# Side-chain replacements in a minibinder for a cyclic nucleotide-binding domain

The target is a cyclic nucleotide-binding domain-containing protein from Gammaproteobacteria.

Target sequence: MKRITTLGRGRILIILNKVPFFKAFTSFEKEKVIDTEASFYVAQEDEYIIEQNTLDTAFFILLSGSARVTLDGIEAPLANMGPGDFFGEIAFIQNTPRTSNVIANEVCILLKVDRRLLGALNADIREKFKDQVIIKLAGMVAAKNNDLEK

Starting minibinder: HSARSSLSREEVRVAFALLSFLGWWMREFPIPRGDRSAARGLRRLSRKFRNPEVRSKLRRLADALGSDSSDARSRARRIAAELRRYLRRFER

The predicted pose of the binder on its target:
Amino acid sequence: MKRITTLGRGRILIILNKVPFFKAFTSFEKEKVIDTEASFYVAQEDEYIIEQNTLDTAFFILLSGSARVTLDGIEAPLANMGPGDFFGEIAFIQNTPRTSNVIANEVCILLKVDRRLLGALNADIREKFKDQVIIKLAGMVAAKNNDLEK
Amino acid sequence: HSARSSLSREEVRVAFALLSFLGWWMREFPIPRGDRSAARGLRRLSRKFRNPEVRSKLRRLADALGSDSSDARSRARRIAAELRRYLRRFER
């Protein structure tokens, strides 16, 4: 993946405004995220965003495009992701190797969230990132407990 | 007749991820008093689990994290350790 260094601040803000992850953030707070060494990346079609069994120190928020979750040795994707989804948080938190691949289906724009970014943010903004992670984890449990379709 | 005491692999994985996330977050970004946001999130999450031990431990953890008492953090650590030990039963 390549870091985006030429994308204008106004264009980044428009992208963040469209993404559900940032719905609870004010415009001022989104500007602070942009100004606080946020790292924006582009992934090309079929490029690995996350590679299984690698160790890294970040999770990613998908801002534009779509991606698929795969496991080595299994043909069918486990899941598909769209704008507002984030991934890699479990391996980031546990400081463990990645448990799956995340591969771009098309050109993707991503925000890389690491300890450096989180440490540089104001506490109020940082707590909103925490809230979104907890909300996602709760949603994962609810989806798994739906026995009516099985 | 103990379907309510079982846990899926995803439920176990999510519970471990939550415990690790909160432990790491509190170590990196300590707050001066009770974390009401985390407490609310944990209570909401606890209702998603059918397993009564997990629900009870998550509610107790939420109470501790939201508390202003001087022993709240040590209580939260003990409850988290209890929940980790319980979850390990299901890792296989």
């Amino acid at each position: 993946m390549k870091r985006i260094t030429t994308l204008g601040r106004g264009r980044i803000l428009i992208i963040l405004n469209k993404v559900p992850f940032f719905k609870a953030f004010t415009s001022f707070e989104k500007e602070k995220v942009i100004d606080t060494e946020a790292s924006f990346y582009v992934a090309q079609e079929d490029e690995y965003i996350i590679e299984q069994n690698t160790l890294d120190t970040a999770f990613f928020i998908l801002l534009s495009g779509s991606a698929r979750v795969t496991l080595d040795g299994i043909e069918a994707p486990l899941a598909n992701m769209g704008p507002g989804d984030f991934f890699g948080e479990i391996a980031f938190i546990q400081n463990t190797p990645r448990t799956s691949n995340v591969i771009a289906n098309e050109v993707c724009i991503l925000l890389k969230v690491d300890r450096r970014l989180l440490g540089a943010l104001n506490a109020d903004i940082r707590e909103k990132f925490k809230d979104q992670v907890i909300i996602k984890l709760a949603g994962m449990v609810a989806a798994k407990n739906n026995d009516l379709e099985k | 007749h103990s379907a309510r005491s079982s846990l899926s692999r995803e439920e176990v994985r999510v519970a471990f991820a939550l415990l690790s996330f909160l432990g790491w977050w509190m170590r990196e970004f300590p707050i001066p008093r009770g974390d009401r946001s985390a407490a609310r999130g944990l209570r909401r999450l606890s209702r998603k689990f059918r397993n009564p031990e997990v629900r009870s431990k998550l509610r107790r953890l939420a109470d501790a994290l939201g508390s202003d008492s001087s022993d709240a953090r040590s209580r939260a650590r003990r409850i988290a350790a209890e929940l980790r030990r319980y979850l390990r039963r299901f890792e296989r």

All structures and binding outcomes here are predicted by computation, not measured.

## 1. L18T/F49E

Binder Leu18 packs against target Leu137, and binder Phe49 against target Val141. What happens when both become polar?

The variant ranks far lower than the start, with no reliable pose. Burying polar groups against these hydrophobic residues is probably costly.

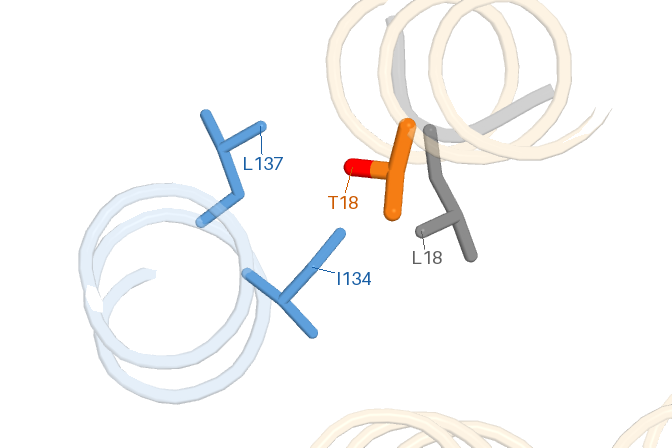
L18T near target Ile134 and Leu137, with the old side chain gray, the new one orange and target residues blue. These views use one predicted model apiece and draw its polar contacts as dashes; the discussion ignores those that don't recur across predictions.

## 2. A17L/S20D

In the binder's first helix, Ala17 and Ser20 graze target Ile93 and Gln94, Ala17 also Ile90. How do larger side chains fare?

The pair is predicted to stabilize the complex and becomes the current lead. Leu17 settles against target Ile90, Gln94 and Leu137, plausibly filling spare room, while Asp20 makes only light contact.

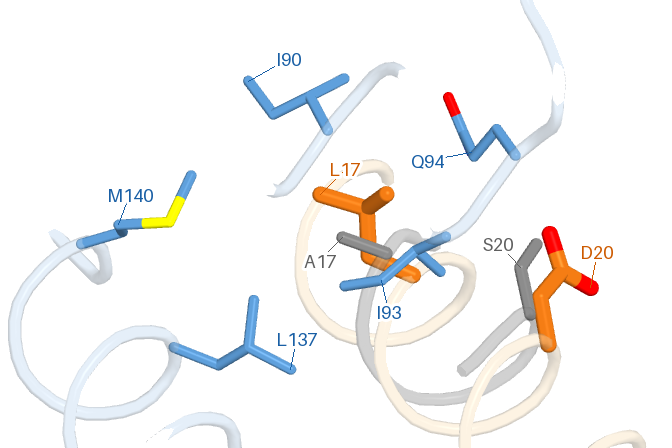
A17L/S20D beside target Ile90, Ile93, Gln94 and Leu137.

## 3. F29S/R44F

Binder loop residue Phe29 rests on target Leu118 and Arg126; Arg44 skims target Glu149. Can one ring be traded for another?

This variant comes out behind in the prediction. Phe44 reaches target Ala138, but Ser29 only brushes Arg126, so the new packing apparently cannot repay the loss.

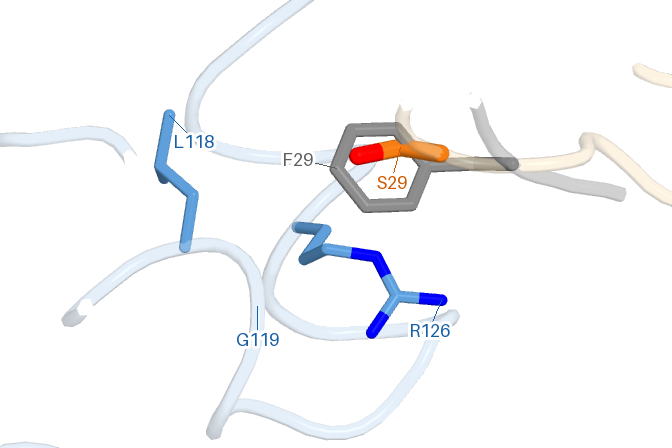
F29S with target Leu118, Gly119 and Arg126.

## 4. L17Q/P32E

Binder Leu17 touches target Ile90, Gln94 and Leu137, and Pro32 touches target Glu127. Do polar replacements suit these sites?

They are expected to reduce affinity. Gln17 retains only Ile90, and Glu32 has no lasting contact. An amide among hydrophobic groups, or an acid near Glu127, could be responsible.

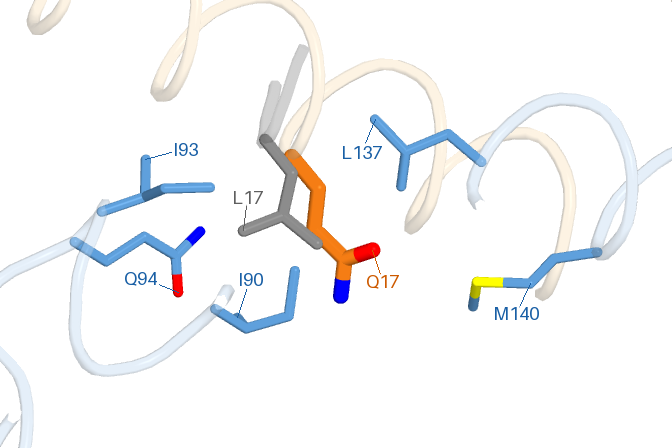
L17Q among target Ile90, Gln94 and Leu137.

## 5. R13K/D35E

Binder Arg13 grazes target Ile90 and Met140. Asp35 forms a salt bridge with target Lys130, close to acidic Glu127 and Asp131. What do charge-preserving replacements do?

The ranking hardly moves, and the lead stays. Neither new residue holds a contact; losing the bridge may be offset by escaping repulsion.

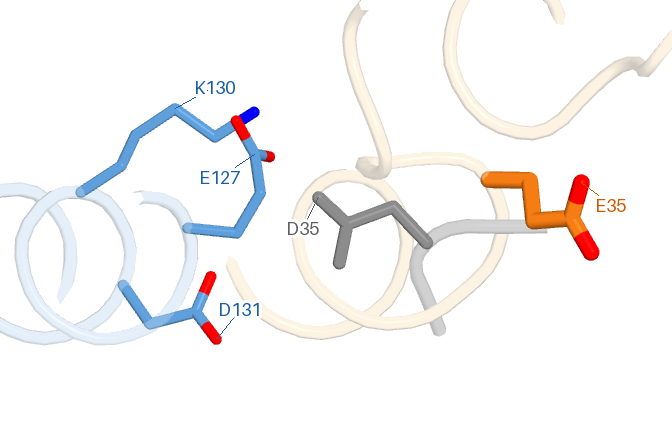
D35E near target Glu127, Lys130 and Asp131.

## 6. V14I/W25F

Binder Val14 meets target Leu137, Met140 and Val141. Trp25 lies against target Leu118, Arg126, Glu127 and Lys130, hydrogen-bonding to Glu127. Does their size matter?

Predicted affinity is about unchanged, so the lead remains. Ile14 keeps valine's partners, while Phe25 keeps only Arg126 and Lys130. The indole hydrogen bond seems dispensable here.

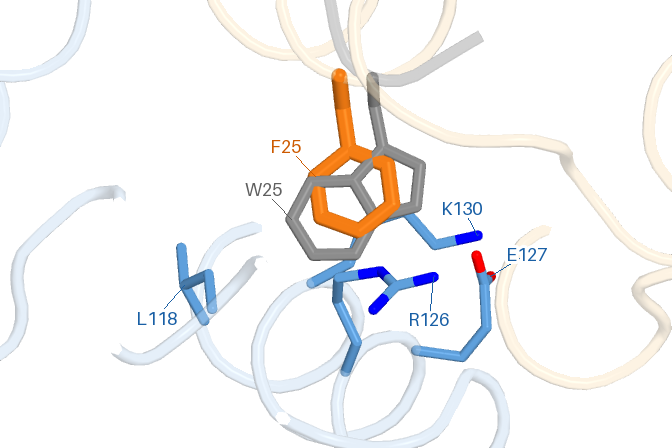
W25F with target Leu118, Arg126, Glu127 and Lys130.

## 7. L17A/W25F

What if binder Trp25, which spans target Leu118 to Lys130, again becomes phenylalanine, while Leu17, on target Ile90, Gln94 and Leu137, reverts to alanine?

The variant ranks level with the current lead and is not adopted. Ala17 makes only glancing contacts, and Phe25 behaves as before. Leucine alone therefore may not explain the gain from A17L/S20D.

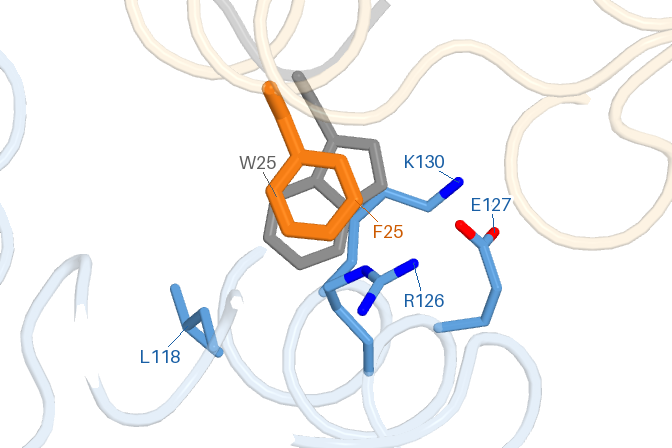
W25F beside target Arg126, Glu127 and Lys130.

## 8. F21L/G41L

Binder Phe21 sits on target Ile93, Lys130 and Val133; Gly41, in the second helix, scarcely reaches target Ile134. What follows from leucine at both?

The pair is expected to enhance affinity greatly and takes the lead. Leu21 keeps Ile93 and Val133, Leu41 covers target Asp131, Ile134 and Ile135, and binder Leu18 and Leu42 close on Ile134. Burying that hydrophobic patch likely helps, though neither replacement is tested alone.

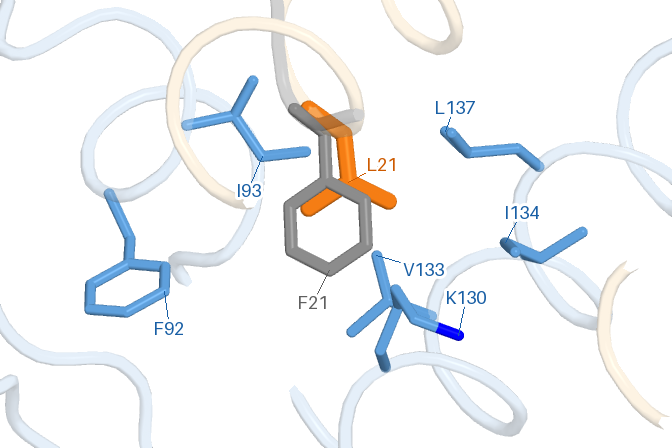
F21L among target Ile93, Lys130, Val133 and Ile134.

## 9. L17K/L41V

Binder Leu17 contacts target Ile90, Gln94 and Leu137; Leu41 contacts target Asp131, Ile134 and Ile135. How do lysine and valine compare?

They are computed to be strongly unfavorable. Lys17 brings charge against Ile90 and Leu137. Val41 keeps leucine's partners, but binder Leu42 loses Ile134. Buried charge and looser packing are both plausible causes.

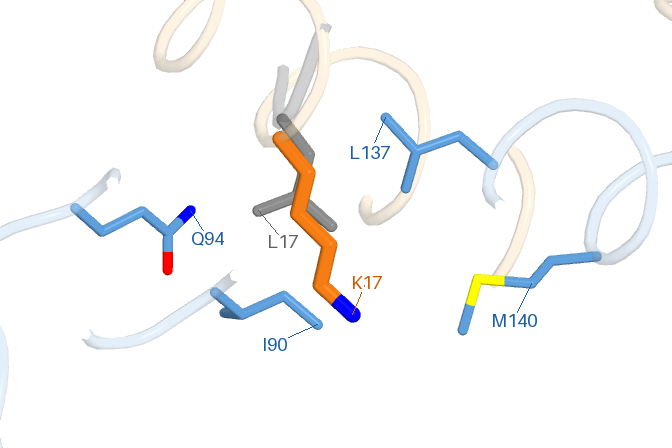
L17K near target Ile90, Gln94 and Leu137.

## 10. E10L/E11R/L17I/L18E

Binder Glu10 and Glu11 skim target Met140 and Val141, respectively. Leu17 rests on target Ile90, Gln94 and Leu137, and Leu18 on Ile134. What does reworking this helix do?

The variant falls far behind in the prediction, and its placement is uncertain. An acid facing Ile134 is a likely culprit, though the other replacements may contribute.

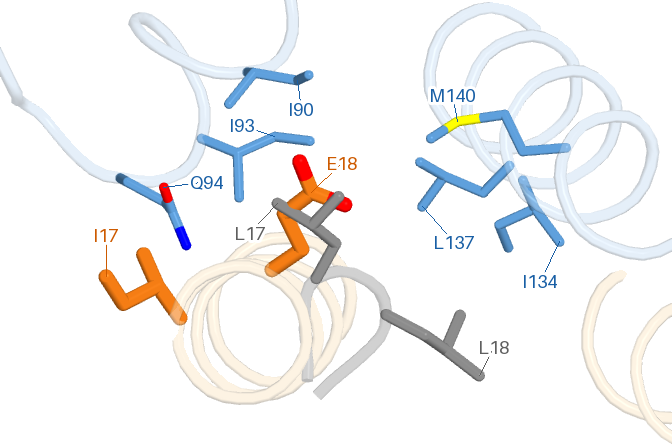
L17I/L18E overlaid on the lead's pose, near target Ile90, Ile134 and Leu137.

## 11. L17E/L18Y/E28V/R47F

Binder Leu17 and Leu18 again cover target Ile90, Gln94, Leu137 and Ile134. Glu28 has no steady partner, and Arg47 brushes target Glu149. How does this combination fare?

It ranks far lower, without a dependable pose. Charge at 17 or crowding at 18 could disrupt the hydrophobic center, but no contacts are available to confirm this.

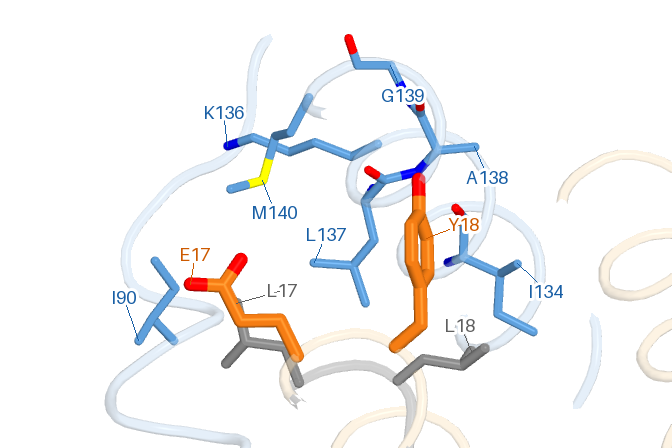
L17E/L18Y overlaid on the lead's pose, near target Ile90, Ile134 and Leu137.

## 12. E11Q/A15L/W24N/K48L

Binder Glu11 grazes target Val141, and Ala15 has no regular contact. Trp24 packs against target Phe92, Ile93 and Arg115, bonding to Ile93's backbone; Lys48 lies on target Ala138, Val141 and Ala142. What do these replacements achieve?

They come out ahead in the prediction and are carried forward. Gln11 and Leu15 contribute little or no contact. Asn24 preserves the backbone hydrogen bond, while binder Trp25 picks up Phe92. Leu48 covers Val141 and Ala142, its backbone bonding to target Asn145. Leucine plausibly suits that nonpolar surface better than lysine, but credit cannot be separated.

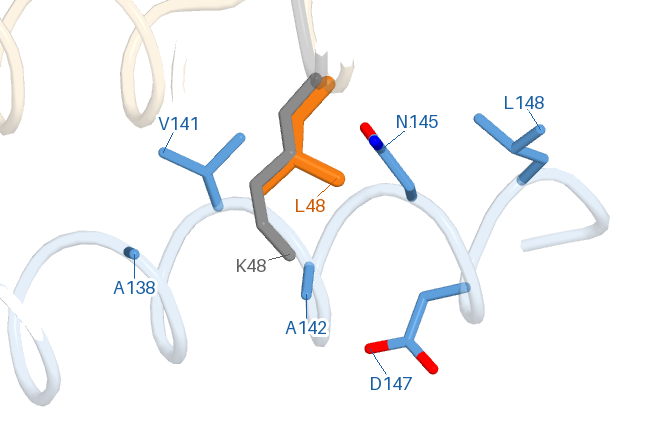
K48L beside target Ala138, Val141, Ala142 and Asn145.

## 13. L22F/F29Q/P32K/L48R

Binder Leu22 skims target Lys130 and Ile134. Phe29 covers target Leu118, Gly119 and Arg126; Pro32, target Ala123 and Glu127; and Leu48, target Val141 and Ala142. What results from one added ring and three polar residues?

The set is predicted to destabilize the complex. Phe22 gains Ile134 and Arg48 bonds to target Ala138's backbone, but positions 29, 32 and 48 surrender their packing, probably the greater effect.

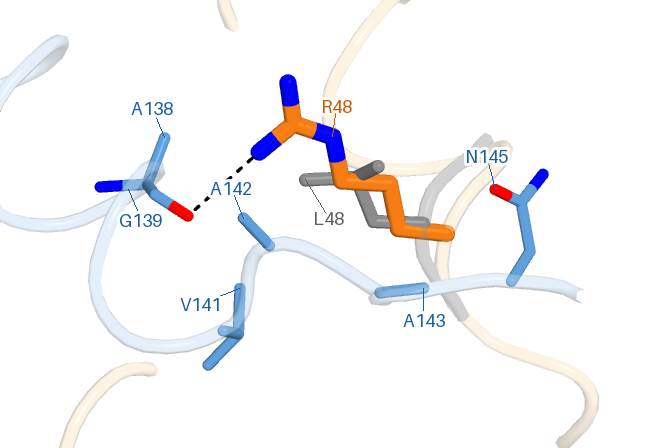
L48R with target Ala138, Val141 and Ala142.

## 14. L21Y/P30G/A38L/L48R

Binder Leu21 touches target Ile93, Lys130 and Val133, and Pro30's backbone bonds to target Arg126. Ala38 grazes target Lys130, Asp131 and Ile134; Leu48 covers Val141 and Ala142. How does this variant compare?

It ranks lower. Tyr21 adds target Phe92 and Ile134, yet Gly30 loses the hydrogen bond, Leu38 remains peripheral and Arg48 keeps only Val141. A floppier loop and reduced packing at 48 may outweigh tyrosine's wider reach.

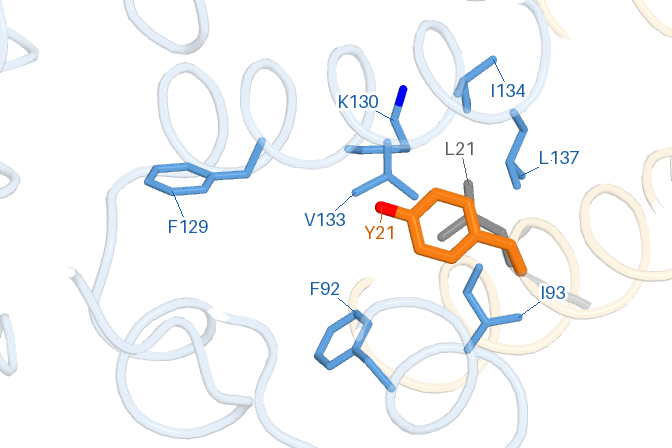
L21Y among target Phe92, Ile93, Lys130, Val133 and Ile134.

## 15. L17S/D20S

Binder Leu17 packs against target Ile90, Gln94 and Leu137, and Asp20 now hydrogen-bonds to Gln94. What do two serines do?

They are computed to be unfavorable. Ser17 retains only Leu137, and Ser20 leaves Gln94. Since alanine was tolerated at 17, polarity there or the lost hydrogen bond is a likelier cause than size.

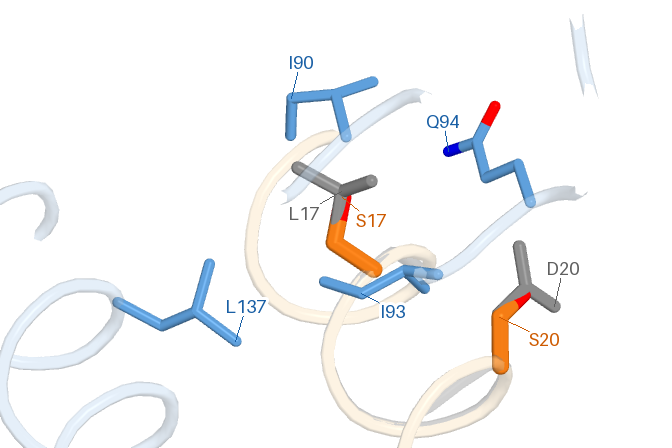
L17S/D20S near target Ile90, Gln94 and Leu137.

## 16. L21M/L22H

Binder Leu21 meets target Ile93, Lys130 and Val133, while Leu22 brushes Lys130 and Ile134. Can methionine and histidine substitute?

The pair is expected to reduce affinity sharply. Met21 keeps its partners and adds Ile134, while His22 holds none. Binder Asp35 loses its salt bridge and Leu42 loses Ile134. The binder's helices may shift, but these contacts do not fully explain so large a drop.

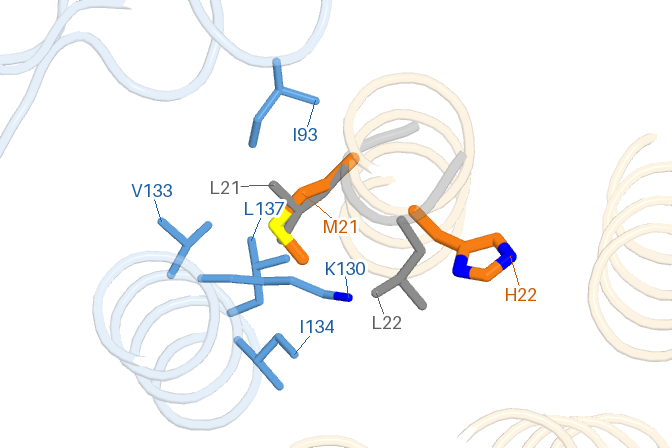
L21M/L22H with target Ile93, Lys130, Val133 and Ile134.

## 17. F29L/L48K

Binder Phe29 lies on target Leu118, Gly119 and Arg126, and Leu48 on target Val141 and Ala142. What if 29 shrinks and 48 returns to lysine?

The variant comes out behind in the prediction. Leu29 merely grazes Arg126, and Lys48 trades packing for a hydrogen bond to target Ala138's backbone. Both losses echo earlier variants, suggesting that 29 needs a ring's reach and 48 a nonpolar side chain.

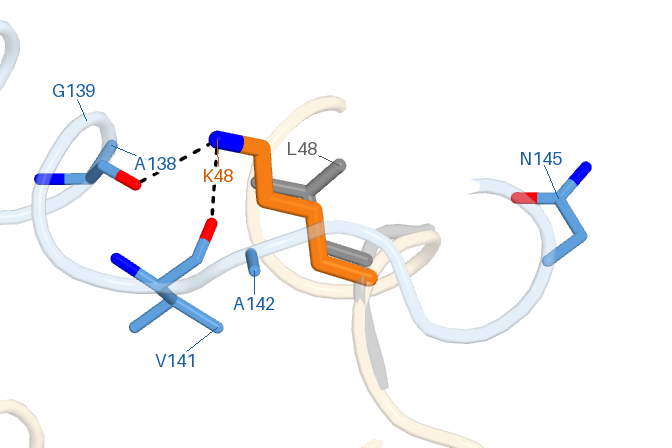
L48K beside target Ala138, Val141 and Ala142.

## 18. I31R/L45F

Binder Ile31 skims target Glu127, and Leu45 packs against target Ala138. How do arginine and phenylalanine perform?

The ranking is essentially unchanged, and the lead stands. Arg31 forms a salt bridge with Glu127, and Phe45 adds target Leu137 and Val141. However, binder Pro30 loses its bond to target Arg126 and Pro32 leaves Ala123, perhaps cancelling those gains.

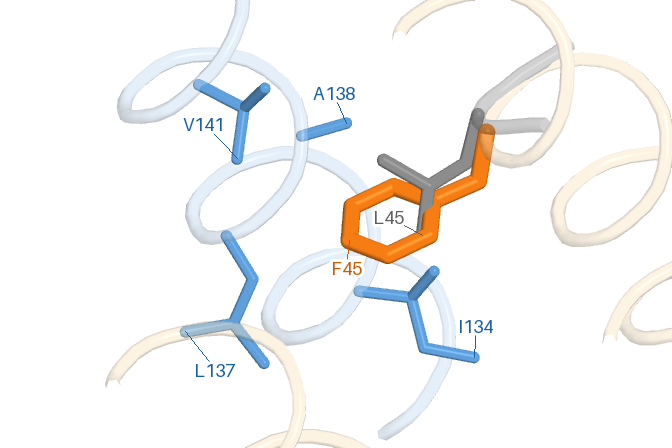
L45F among target Leu137, Ala138 and Val141.

## What the predictions favor

The best design is variant 12, carrying E11Q/A15L/A17L/S20D/F21L/W24N/G41L/K48L. It ranks far higher than the start, with a confidently modelled interface.

Final sequence: HSARSSLSREQVRVLFLLLDLLGNWMREFPIPRGDRSAARLLRRLSRLFRNPEVRSKLRRLADALGSDSSDARSRARRIAAELRRYLRRFER

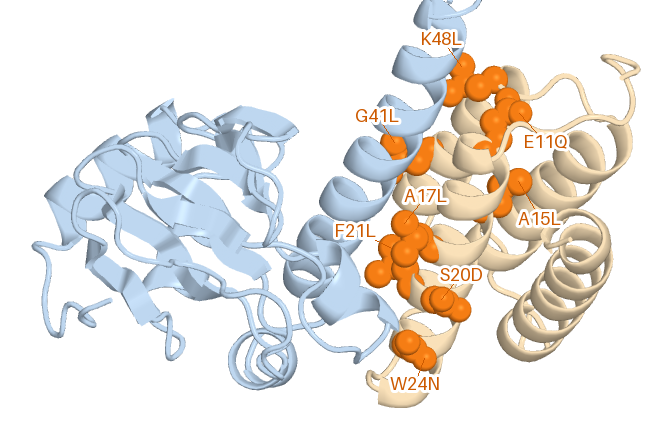
The final complex, with the target pale blue, the binder pale orange and side chains differing from the start as orange spheres.

The predictions favor nonpolar cover for target Ile90, Ile93 and the helical face from Val133 to Ala142. The binder supplies it with valine or isoleucine at 14, leucine or alanine at 17, leucines at 18, 21, 41, 42 and 48, leucine or phenylalanine at 45, and Phe49. Near target Leu118 and Arg126, they favor aromatic rings at binder 25 and 29, with prolines at 30 and 32. Binder Asp20 and Asn24 add hydrogen bonds to target Gln94 and Ile93's backbone.

Because replacements come in groups, individual effects remain inferences. Still, the predictions argue against polar or charged residues at binder 17 and 18, basic residues at 48, and removing the ring at 29. Extra bulk or a new salt bridge brings no predicted gain when neighboring contacts are lost.